# Reading a minibinder's interface with a sigma-70 family factor

The starting design is a 66-residue, three-helix minibinder, lying with its first two helices against a sigma-70 family RNA polymerase sigma factor from Phycisphaerae. All structures and outcomes here are computed predictions, plausible but unchecked by experiment.

Target sequence: MEFERFSSEVDLRRRRDSDFVDRLIRRADWLQGQDRELVLAMFDRSMSAAAISRMTGIPARQIRKRLRQLVTRLNDPRVAYVVAHHNSWNPTMKAIGQELFVHGRTMREVCQDLGLSLHCVRKNRDAIEAMALAQQHRARPSRTWRRTERGGA

Starting binder sequence: SSEFIEDSFDMIEEIAEDGDPSDINLFNMAMALIDNLLNKLGDKLSKEQIEKLYKLREKIRKKFGR

Co-folded model of the target and the binder:
């Protein structure tokens, strides 16, 4: 019936959605602690937020909210950039990139945990964002080039 | 279980109500949840729940411009 041309819309959607879930499960390895366990519990083990809530004592709505934040973070191109490149950076930039982008810490938490000034953390954040943005521009489909050069982030 | 089904509905509805329409990852999450319910648990859903999922899918597509 359907040869190799166009599968039903359901088949194409199913493949895309399966690839989405598989990507989340793989990228959960970027996370640590409870965040990693939440992603795996929901997407790999098919546990409800209600079940996770009973195990953790965290309200189910808060678990669902956290999972939405984690889904967004795991698919953030800046996060993927840090994961791909952090081993080539000096130790300070590597630590800042991992804490801010991969683990989702606030600027204040990073300053406190690493013993660094806000100026230092902000400078490294901005550099990482600029590099990630530059990579995104190189990977985009062809676009009309503008006379004014576009900087990084 | 019916608890998992209701939790999935809650998550889809929360994306429809509170999701940032510029965040394609929330759209993809909602579509994956809807497809999982329809394709894997469809025989456990009432007719009303199935109709609700189709309405939620269209609402989310409209909100996200897809």
């Amino acid at each position: 019936m359907e040869f190799e041309r166009f599968s039903s819309e359901v088949d194409l959607r199913r493949r895309r959605d399966s690839d989405f879930v598989d990507r989340l499960i793989r990228r959960a390895d970027w996370l640590q602690g409870q965040d990693r366990e939440l992603v795996l519990a929901m997407f790999d083990r098919s546990m409800s937020a209600a079940a996770i809530s009973r195990m953790t004592g965290i309200p189910a709505r808060q678990i669902r909210k956290r999972l939405r934040q984690l889904v967004t973070r795991l698919n953030d191109p800046r996060v993927a950039y840090v994961v791909a490149h952090h081993n080539s950076w000096n130790p300070t930039m590597k630590a800042i990139g991992q804490e801010l982008f991969v683990h989702g810490r606030t600027m204040r938490e990073v300053c406190q945990d690493l013993g660094l000034s806000l100026h230092c953390v902000r400078k490294n954040r901005d550099a990482i964002e600029a590099m990630a943005l530059a990579q995104q521009h190189r990977a985009r489909p062809s676009r009309t080039w503008r006379r004014t050069e576009r900087g990084g982030a | 279980s019916s608890e998992f089904i209701e939790d999935s509905f809650d998550m889809i509805e929360e994306i429809a109500e509170d999701g940032d329409p510029s965040d394609i990852n929330l759209f993809n999450m909602a579509m994956a949840l809807i497809d999982n319910l329809l394709n894997k648990l469809g025989d456990k859903l009432s007719k009303e729940q199935i109709e609700k999922l189709y309405k939620l899918r269209e609402k989310i597509r409209k909100k996200f411009g897809r």

Helix 1 of the binder faces an arginine-rich surface. Its E3 pairs with target R54, D7 and D10 with R64, D18 with R61, and E14 with R61, R64 and R68. Binder F4 rests against target S46 and S48, and M11 against M42 and R64.

After the binder's first loop, where D23 hydrogen-bonds to target T72, helix 2 sets L26 against target R68, M29 against F20 and V71, and A32 against D17. Helix 3 contributes little contact.

Each variant is made from, and compared with, the parent sequence, meaning the best design up to that point.

## D10I

The predicted outcome of D10I for engagement of the target is an improvement. In helix 1, the aspartate both touches target R64 and forms a salt bridge with it; isoleucine keeps only the packing. Arginine has a hydrocarbon stem beneath its charged tip, and a nonpolar neighbour may suit it well when binder D7 and E14 already supply negative charge. I10 enters the parent sequence.

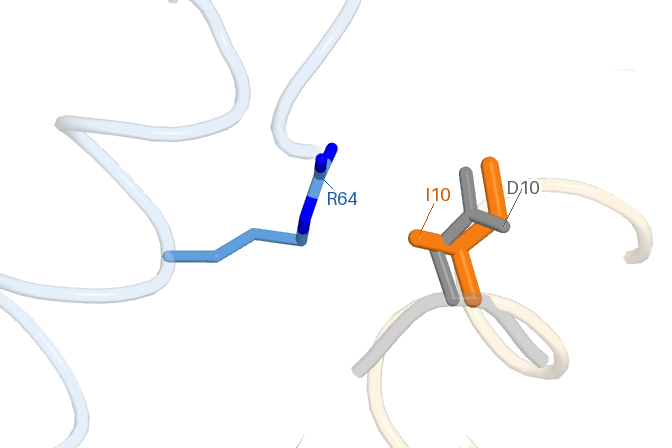
D10I beside target R64, with the old side chain in gray, the new one in orange and the target's residues in blue. The close-ups each come from a single predicted structure, whose polar contacts are dashed; some don't hold up in repeat predictions, and the text doesn't count them.

## D7L

Modelling D7L suggests far poorer binding to the target. D7, in helix 1, nestles against target S48 and A49, hydrogen-bonds to the A49 backbone and pairs with R64. Leucine can make neither polar interaction, which probably matters, although the variant has no reliable placement to inspect. D7 stays.

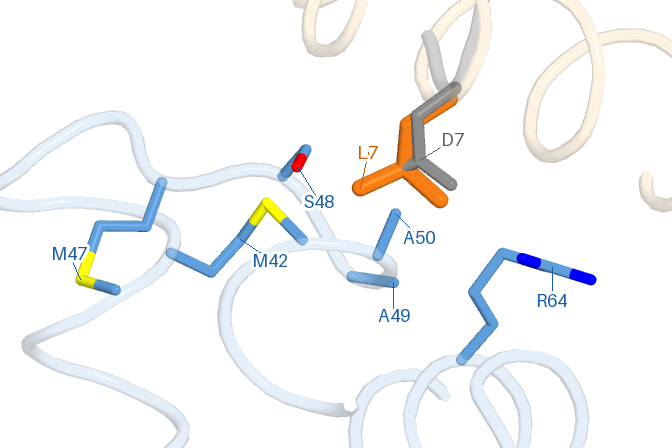
D7L laid onto the parent's pose, near target S48, A49 and R64.

## E14Q and I15L

Owing to E14Q and I15L together, the modelled complex weakens greatly. In helix 1, E14 forms salt bridges with target R64 and R68, which neutral glutamine only grazes. L15 meets R68 more fully than I15 does. The lost charge is the likelier cause, but the replacements are not separated, and both are dropped.

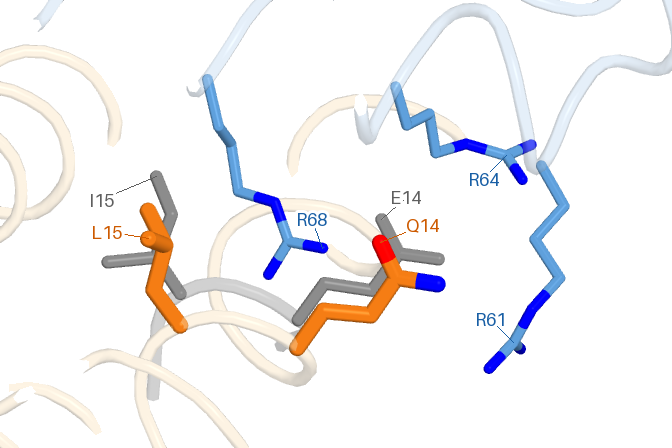
E14Q and I15L near target R61, R64 and R68.

## D35T

Under D35T, the computed affinity of this binder moves upward. The helix 2 aspartate sits close to target D17, negative against negative. Threonine instead lies against D17 and hydrogen-bonds to it. Trading repulsion for a hydrogen bond plausibly explains the gain, even though binder R61 now approaches the similarly charged target R13. T35 is carried forward.

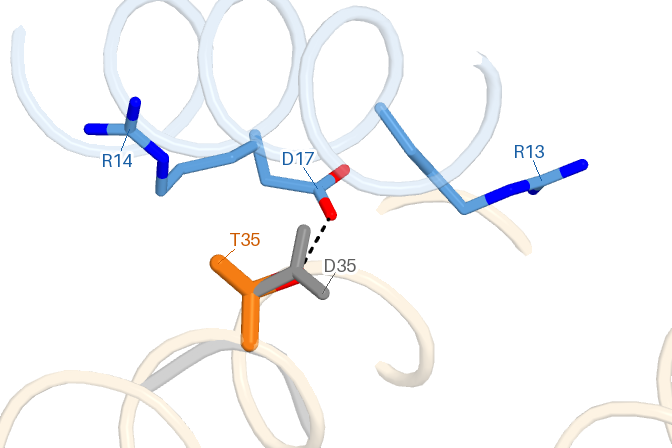
D35T near target R13, R14 and D17, with the old binder laid onto the new pose.

## N25A

Of the parent sequence and the N25A variant, the better predicted binder is the variant. Near the start of helix 2, asparagine touches target T72 and N75, whereas alanine touches V71 and N75. A small methyl group may fit beside the nonpolar valine more comfortably than an amide. Binder R57 also comes near target R13, another pairing of like charges. A25 is kept.

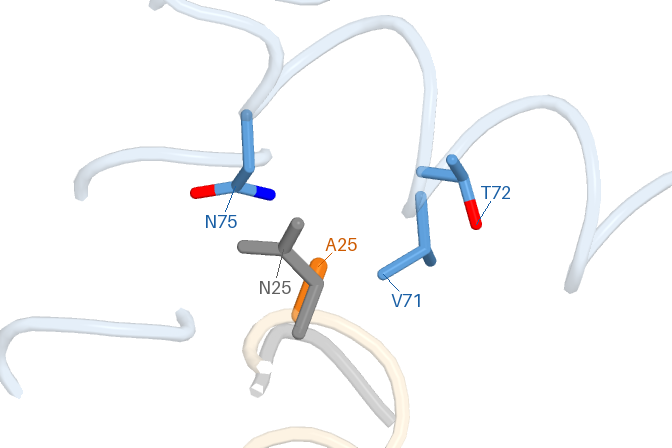
N25A beside target V71, T72 and N75.

## N39E

The N39E variant is expected to keep about the affinity of the parent sequence. Late in helix 2, asparagine only brushes target R14, while glutamate lies along it and forms a salt bridge. Such a pair can be worth little if water solvates the separate charges equally well. The parent keeps N39.

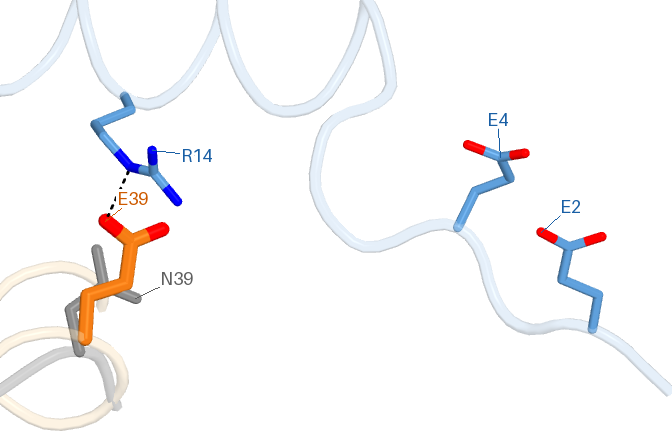
N39E with target E2, E4 and R14.

## K59L

For engagement of the target, K59L makes essentially no predicted difference. Neither lysine nor leucine at this helix 3 position holds a contact with the target, so removing the charge has little to act on. K59 remains.

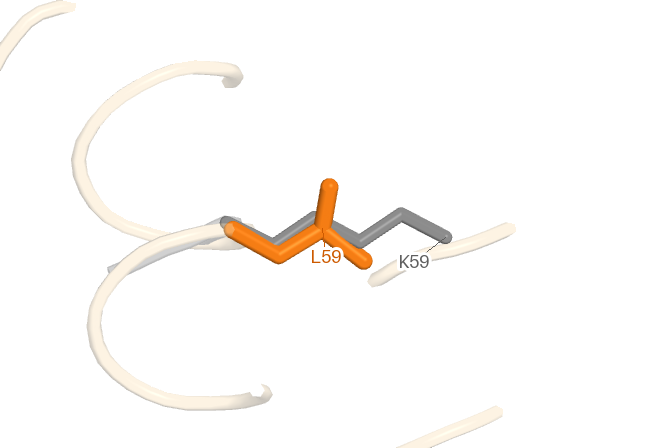
K59L, with no target residue close enough to draw.

## D23N

Modelling D23N suggests much the same binding. Aspartate in this binder loop touches target T72 and hydrogen-bonds to it; asparagine loses the packing but keeps the bond. Either side chain can accept a hydrogen bond, so the charge seems dispensable. The parent sequence is unchanged.

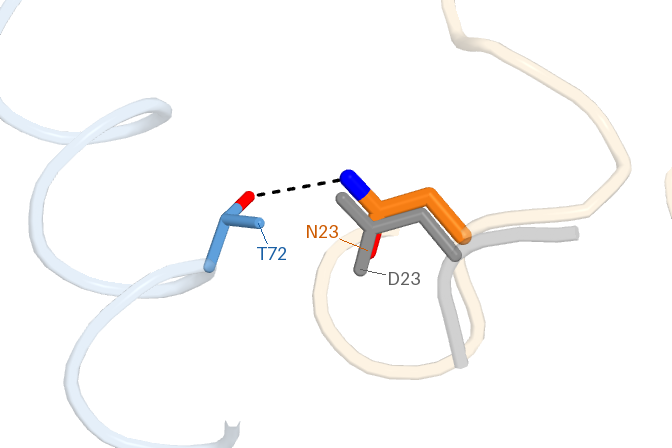
D23N beside target T72.

## A32V

With A32V, the modelled complex holds about as well as before. In the parent, this helix 2 alanine skims target D17, F20 and V21. The larger valine presses against D17 and V21, but binder M29 loses touch with target R68, and binder R57 leaves the vicinity of target R13. These changes may offset one another. A32 is retained.

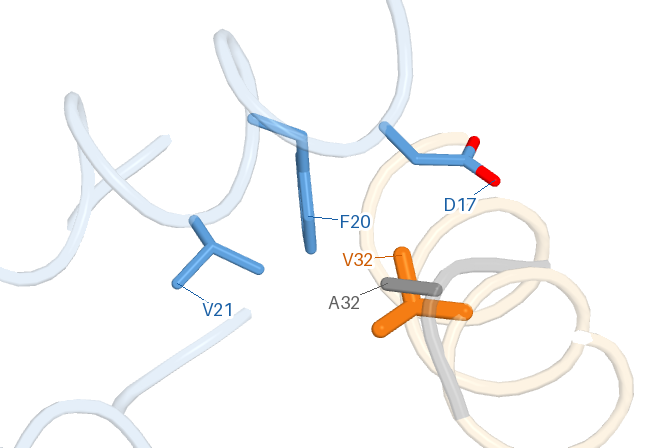
A32V among target D17, F20 and V21.

## E14N and L38I

Under E14N and L38I, the computed affinity falls steeply. The variant cannot be placed on the target with confidence. Asparagine is uncharged and shorter than E14, so it cannot reproduce the salt bridges from helix 1 to target R64 and R68. L38, in helix 2, has no lasting target contact, though isoleucine could disturb the binder's own fold. Suspicion again falls on position 14, without proof, and neither replacement is adopted.

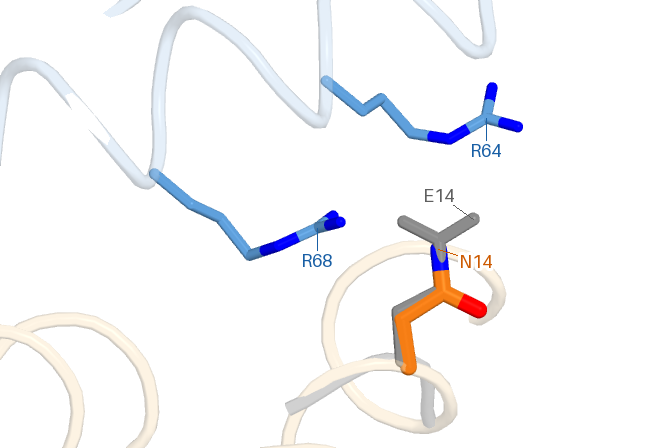
E14N laid onto the parent's pose, near target R64 and R68.

## K44E

Between the parent sequence and the K44E variant, neither is the clearly better binder in the prediction. This reverses a charge at the end of helix 2, but neither side chain engages the target, which probably explains the indifference. K44 stays.

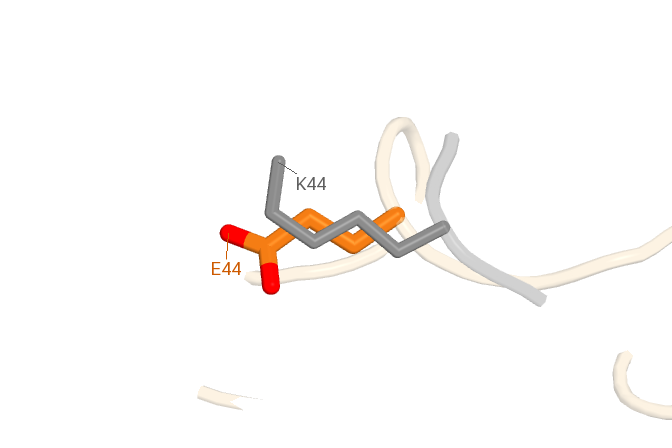
K44E, with no target residue near enough to show.

## D23N and N39E

The variant combining D23N and N39E should, by the model, roughly match the parent's affinity. N23 in the loop preserves the hydrogen bond to target T72, and E39 in helix 2 turns a glancing contact with target R14 into a salt bridge. Each is neutral alone, and the combination reveals no hidden benefit. The parent stands.

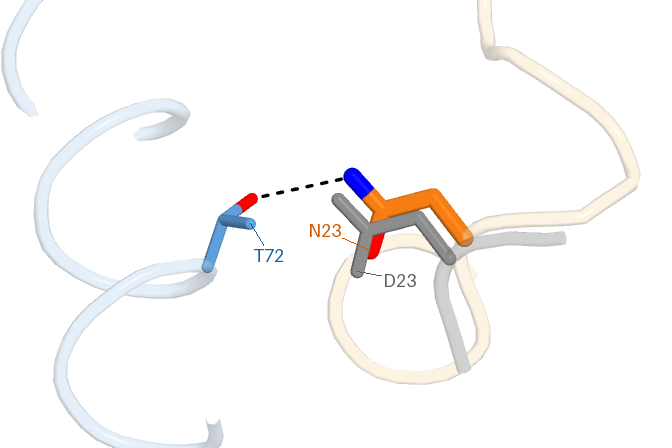
The D23N replacement of this pair, next to target T72.

## D7Y

The predicted outcome of D7Y is a large loss of engagement. As with leucine, no dependable pose emerges. Tyrosine can hydrogen-bond, but its hydroxyl sits at the end of a bulky, uncharged ring. The results together suggest that this helix 1 position needs a compact carboxylate to meet both the target's A49 backbone and R64. D7 is kept.

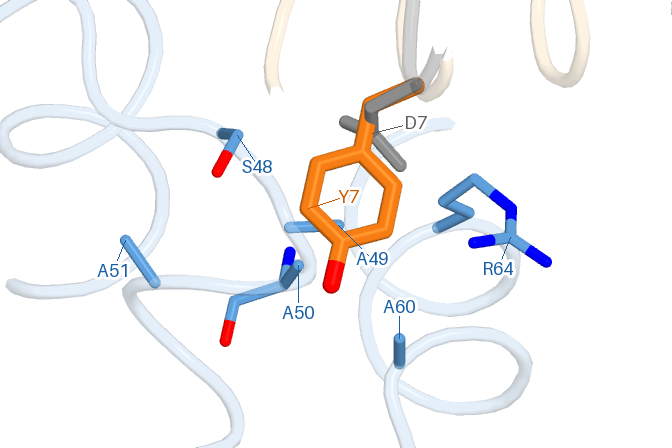
D7Y laid onto the parent's pose, near target S48, A49, A50 and R64.

## L41F

Modelling L41F points to unchanged binding. Leucine here, late in helix 2, makes no persistent target contact, and the larger aromatic ring finds none either. The extra bulk appears tolerated but unused, and L41 remains.

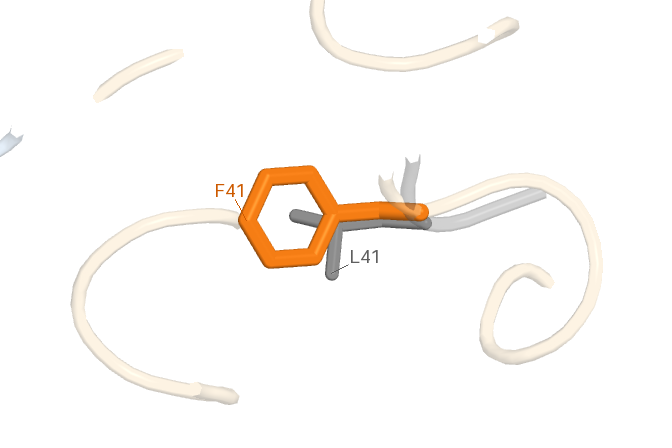
L41F, with no target residue within drawing range.

## I10R

With I10R, the complex is predicted to stay about as strong. Arginine in helix 1 still lies against target R64, as isoleucine does, despite bringing positive charges together. Its long hydrocarbon stem may stand in for isoleucine. Across aspartate, isoleucine and arginine, nonpolar contact seems to matter more here than charge. The parent keeps I10.

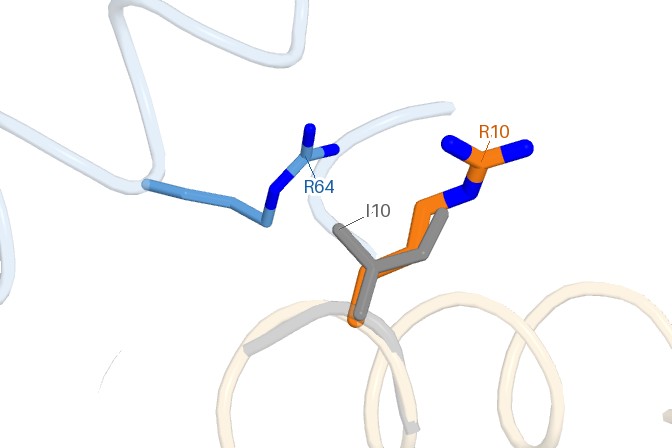
I10R alongside target R64.

## Y54R

Under Y54R, the computed affinity hardly moves. The binder's helix 3 tyrosine only just reaches target E4. Arginine could in principle pair with that glutamate, but it forms no stable target contact, so little is lost or gained. Y54 stays.

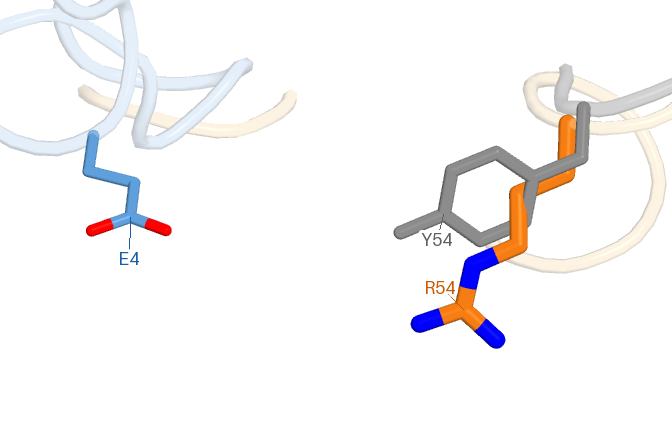
Binder replacement Y54R near target E4.

## N28L

Of the parent sequence and the N28L variant, the model prefers neither. Both side chains rest on target F20 from helix 2. Leucine might seem the natural partner for an aromatic ring, but it adds no new contact, and this position appears to accept either polarity. N28 is retained.

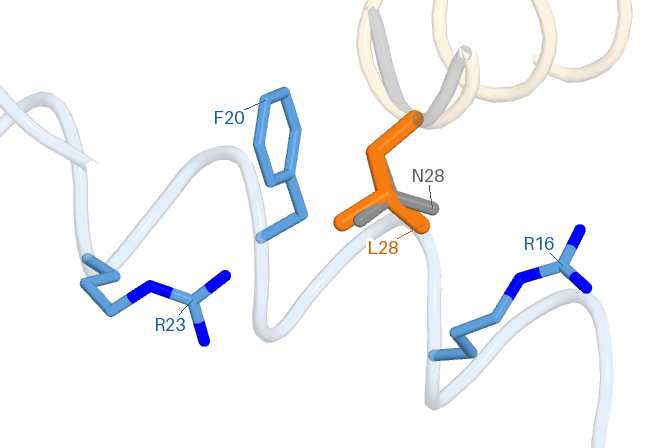
N28L near target R16, F20 and R23.

## L26F

The L26F variant is predicted to lose a great deal of affinity. Phenylalanine in helix 2 still touches target R68, as leucine does, but the whole binder shifts. Binder E3, A32 and L33 gain contact with target S48, F20 and F43, respectively. Meanwhile binder I10 and E14 stop lying against target R64, and D23 loses its hydrogen bond to T72. The ring is probably too bulky for the original fit, and the new contacts seem a poor exchange. L26 stays.

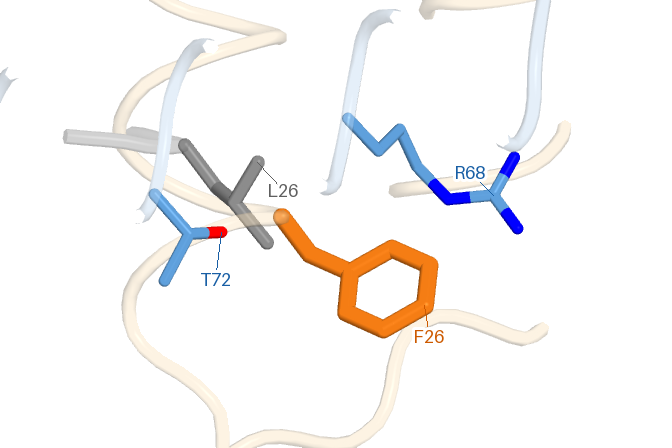
L26F beside target R68 and T72.

## M31S and N39E

Together, M31S and N39E improve the predicted engagement of the target. Both lie in helix 2. Methionine scarcely meets target D17, whereas serine, whose hydroxyl can both donate and accept, hydrogen-bonds to R16 and D17. E39 again forms its salt bridge with target R14, and binder R57 now rests against target R13. Since N39E alone is neutral in the same parent, serine appears to make the difference, though it may need the glutamate alongside it. Both are carried forward.

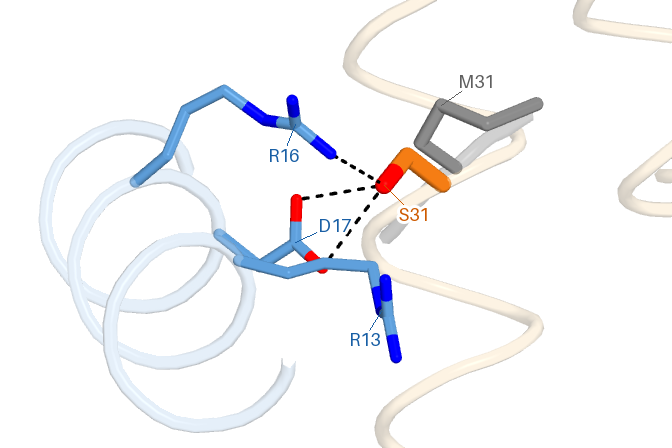
The M31S replacement of this pair, near target R13, R16 and D17.

## The resulting design

The best design carries D10I, N25A, M31S, D35T and N39E. It is predicted to bind far better than the starting design, with a confidently modelled interface.

Final binder sequence: SSEFIEDSFIMIEEIAEDGDPSDIALFNMASALITNLLEKLGDKLSKEQIEKLYKLREKIRKKFGR

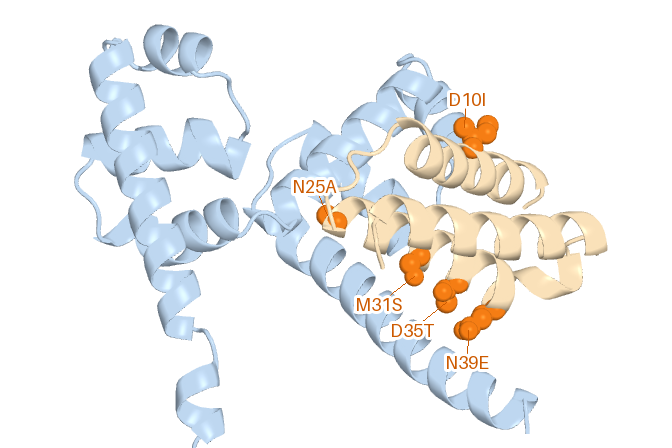
The whole final complex, with the target in pale blue, the binder in pale orange and the side chains that differ from the start as orange spheres.

## What this target wants from a binder

Along helix 1, the predictions favor carefully placed acids. Binder position 7 wants aspartate, facing the target's A49 backbone and R64; leucine and tyrosine fare very badly. Glutamate at 14, spanning target R64 and R68, also looks important, although it is only ever changed alongside another residue. At 10, a side chain with hydrocarbon to lay against R64 is preferred to aspartate.

Around target R68 to N75, the predictions favor modest size: alanine at binder position 25, and leucine rather than phenylalanine at 26. At 23, aspartate and asparagine both supply the hydrogen bond to target T72. Binder E3, F4, M11 and M29 also carry contacts throughout, but alternatives are untested.

Near target R16 and D17, small hydroxyl side chains are favored: threonine at binder position 35, and serine at 31 in the company of E39. Avoid aspartate at 35, where it faces the target's own acid. Expect little from a salt bridge to target R14 alone, from more hydrocarbon at binder positions 28 or 32, or from changes at 41, 44, 54 and 59, which make little or no contact with the target.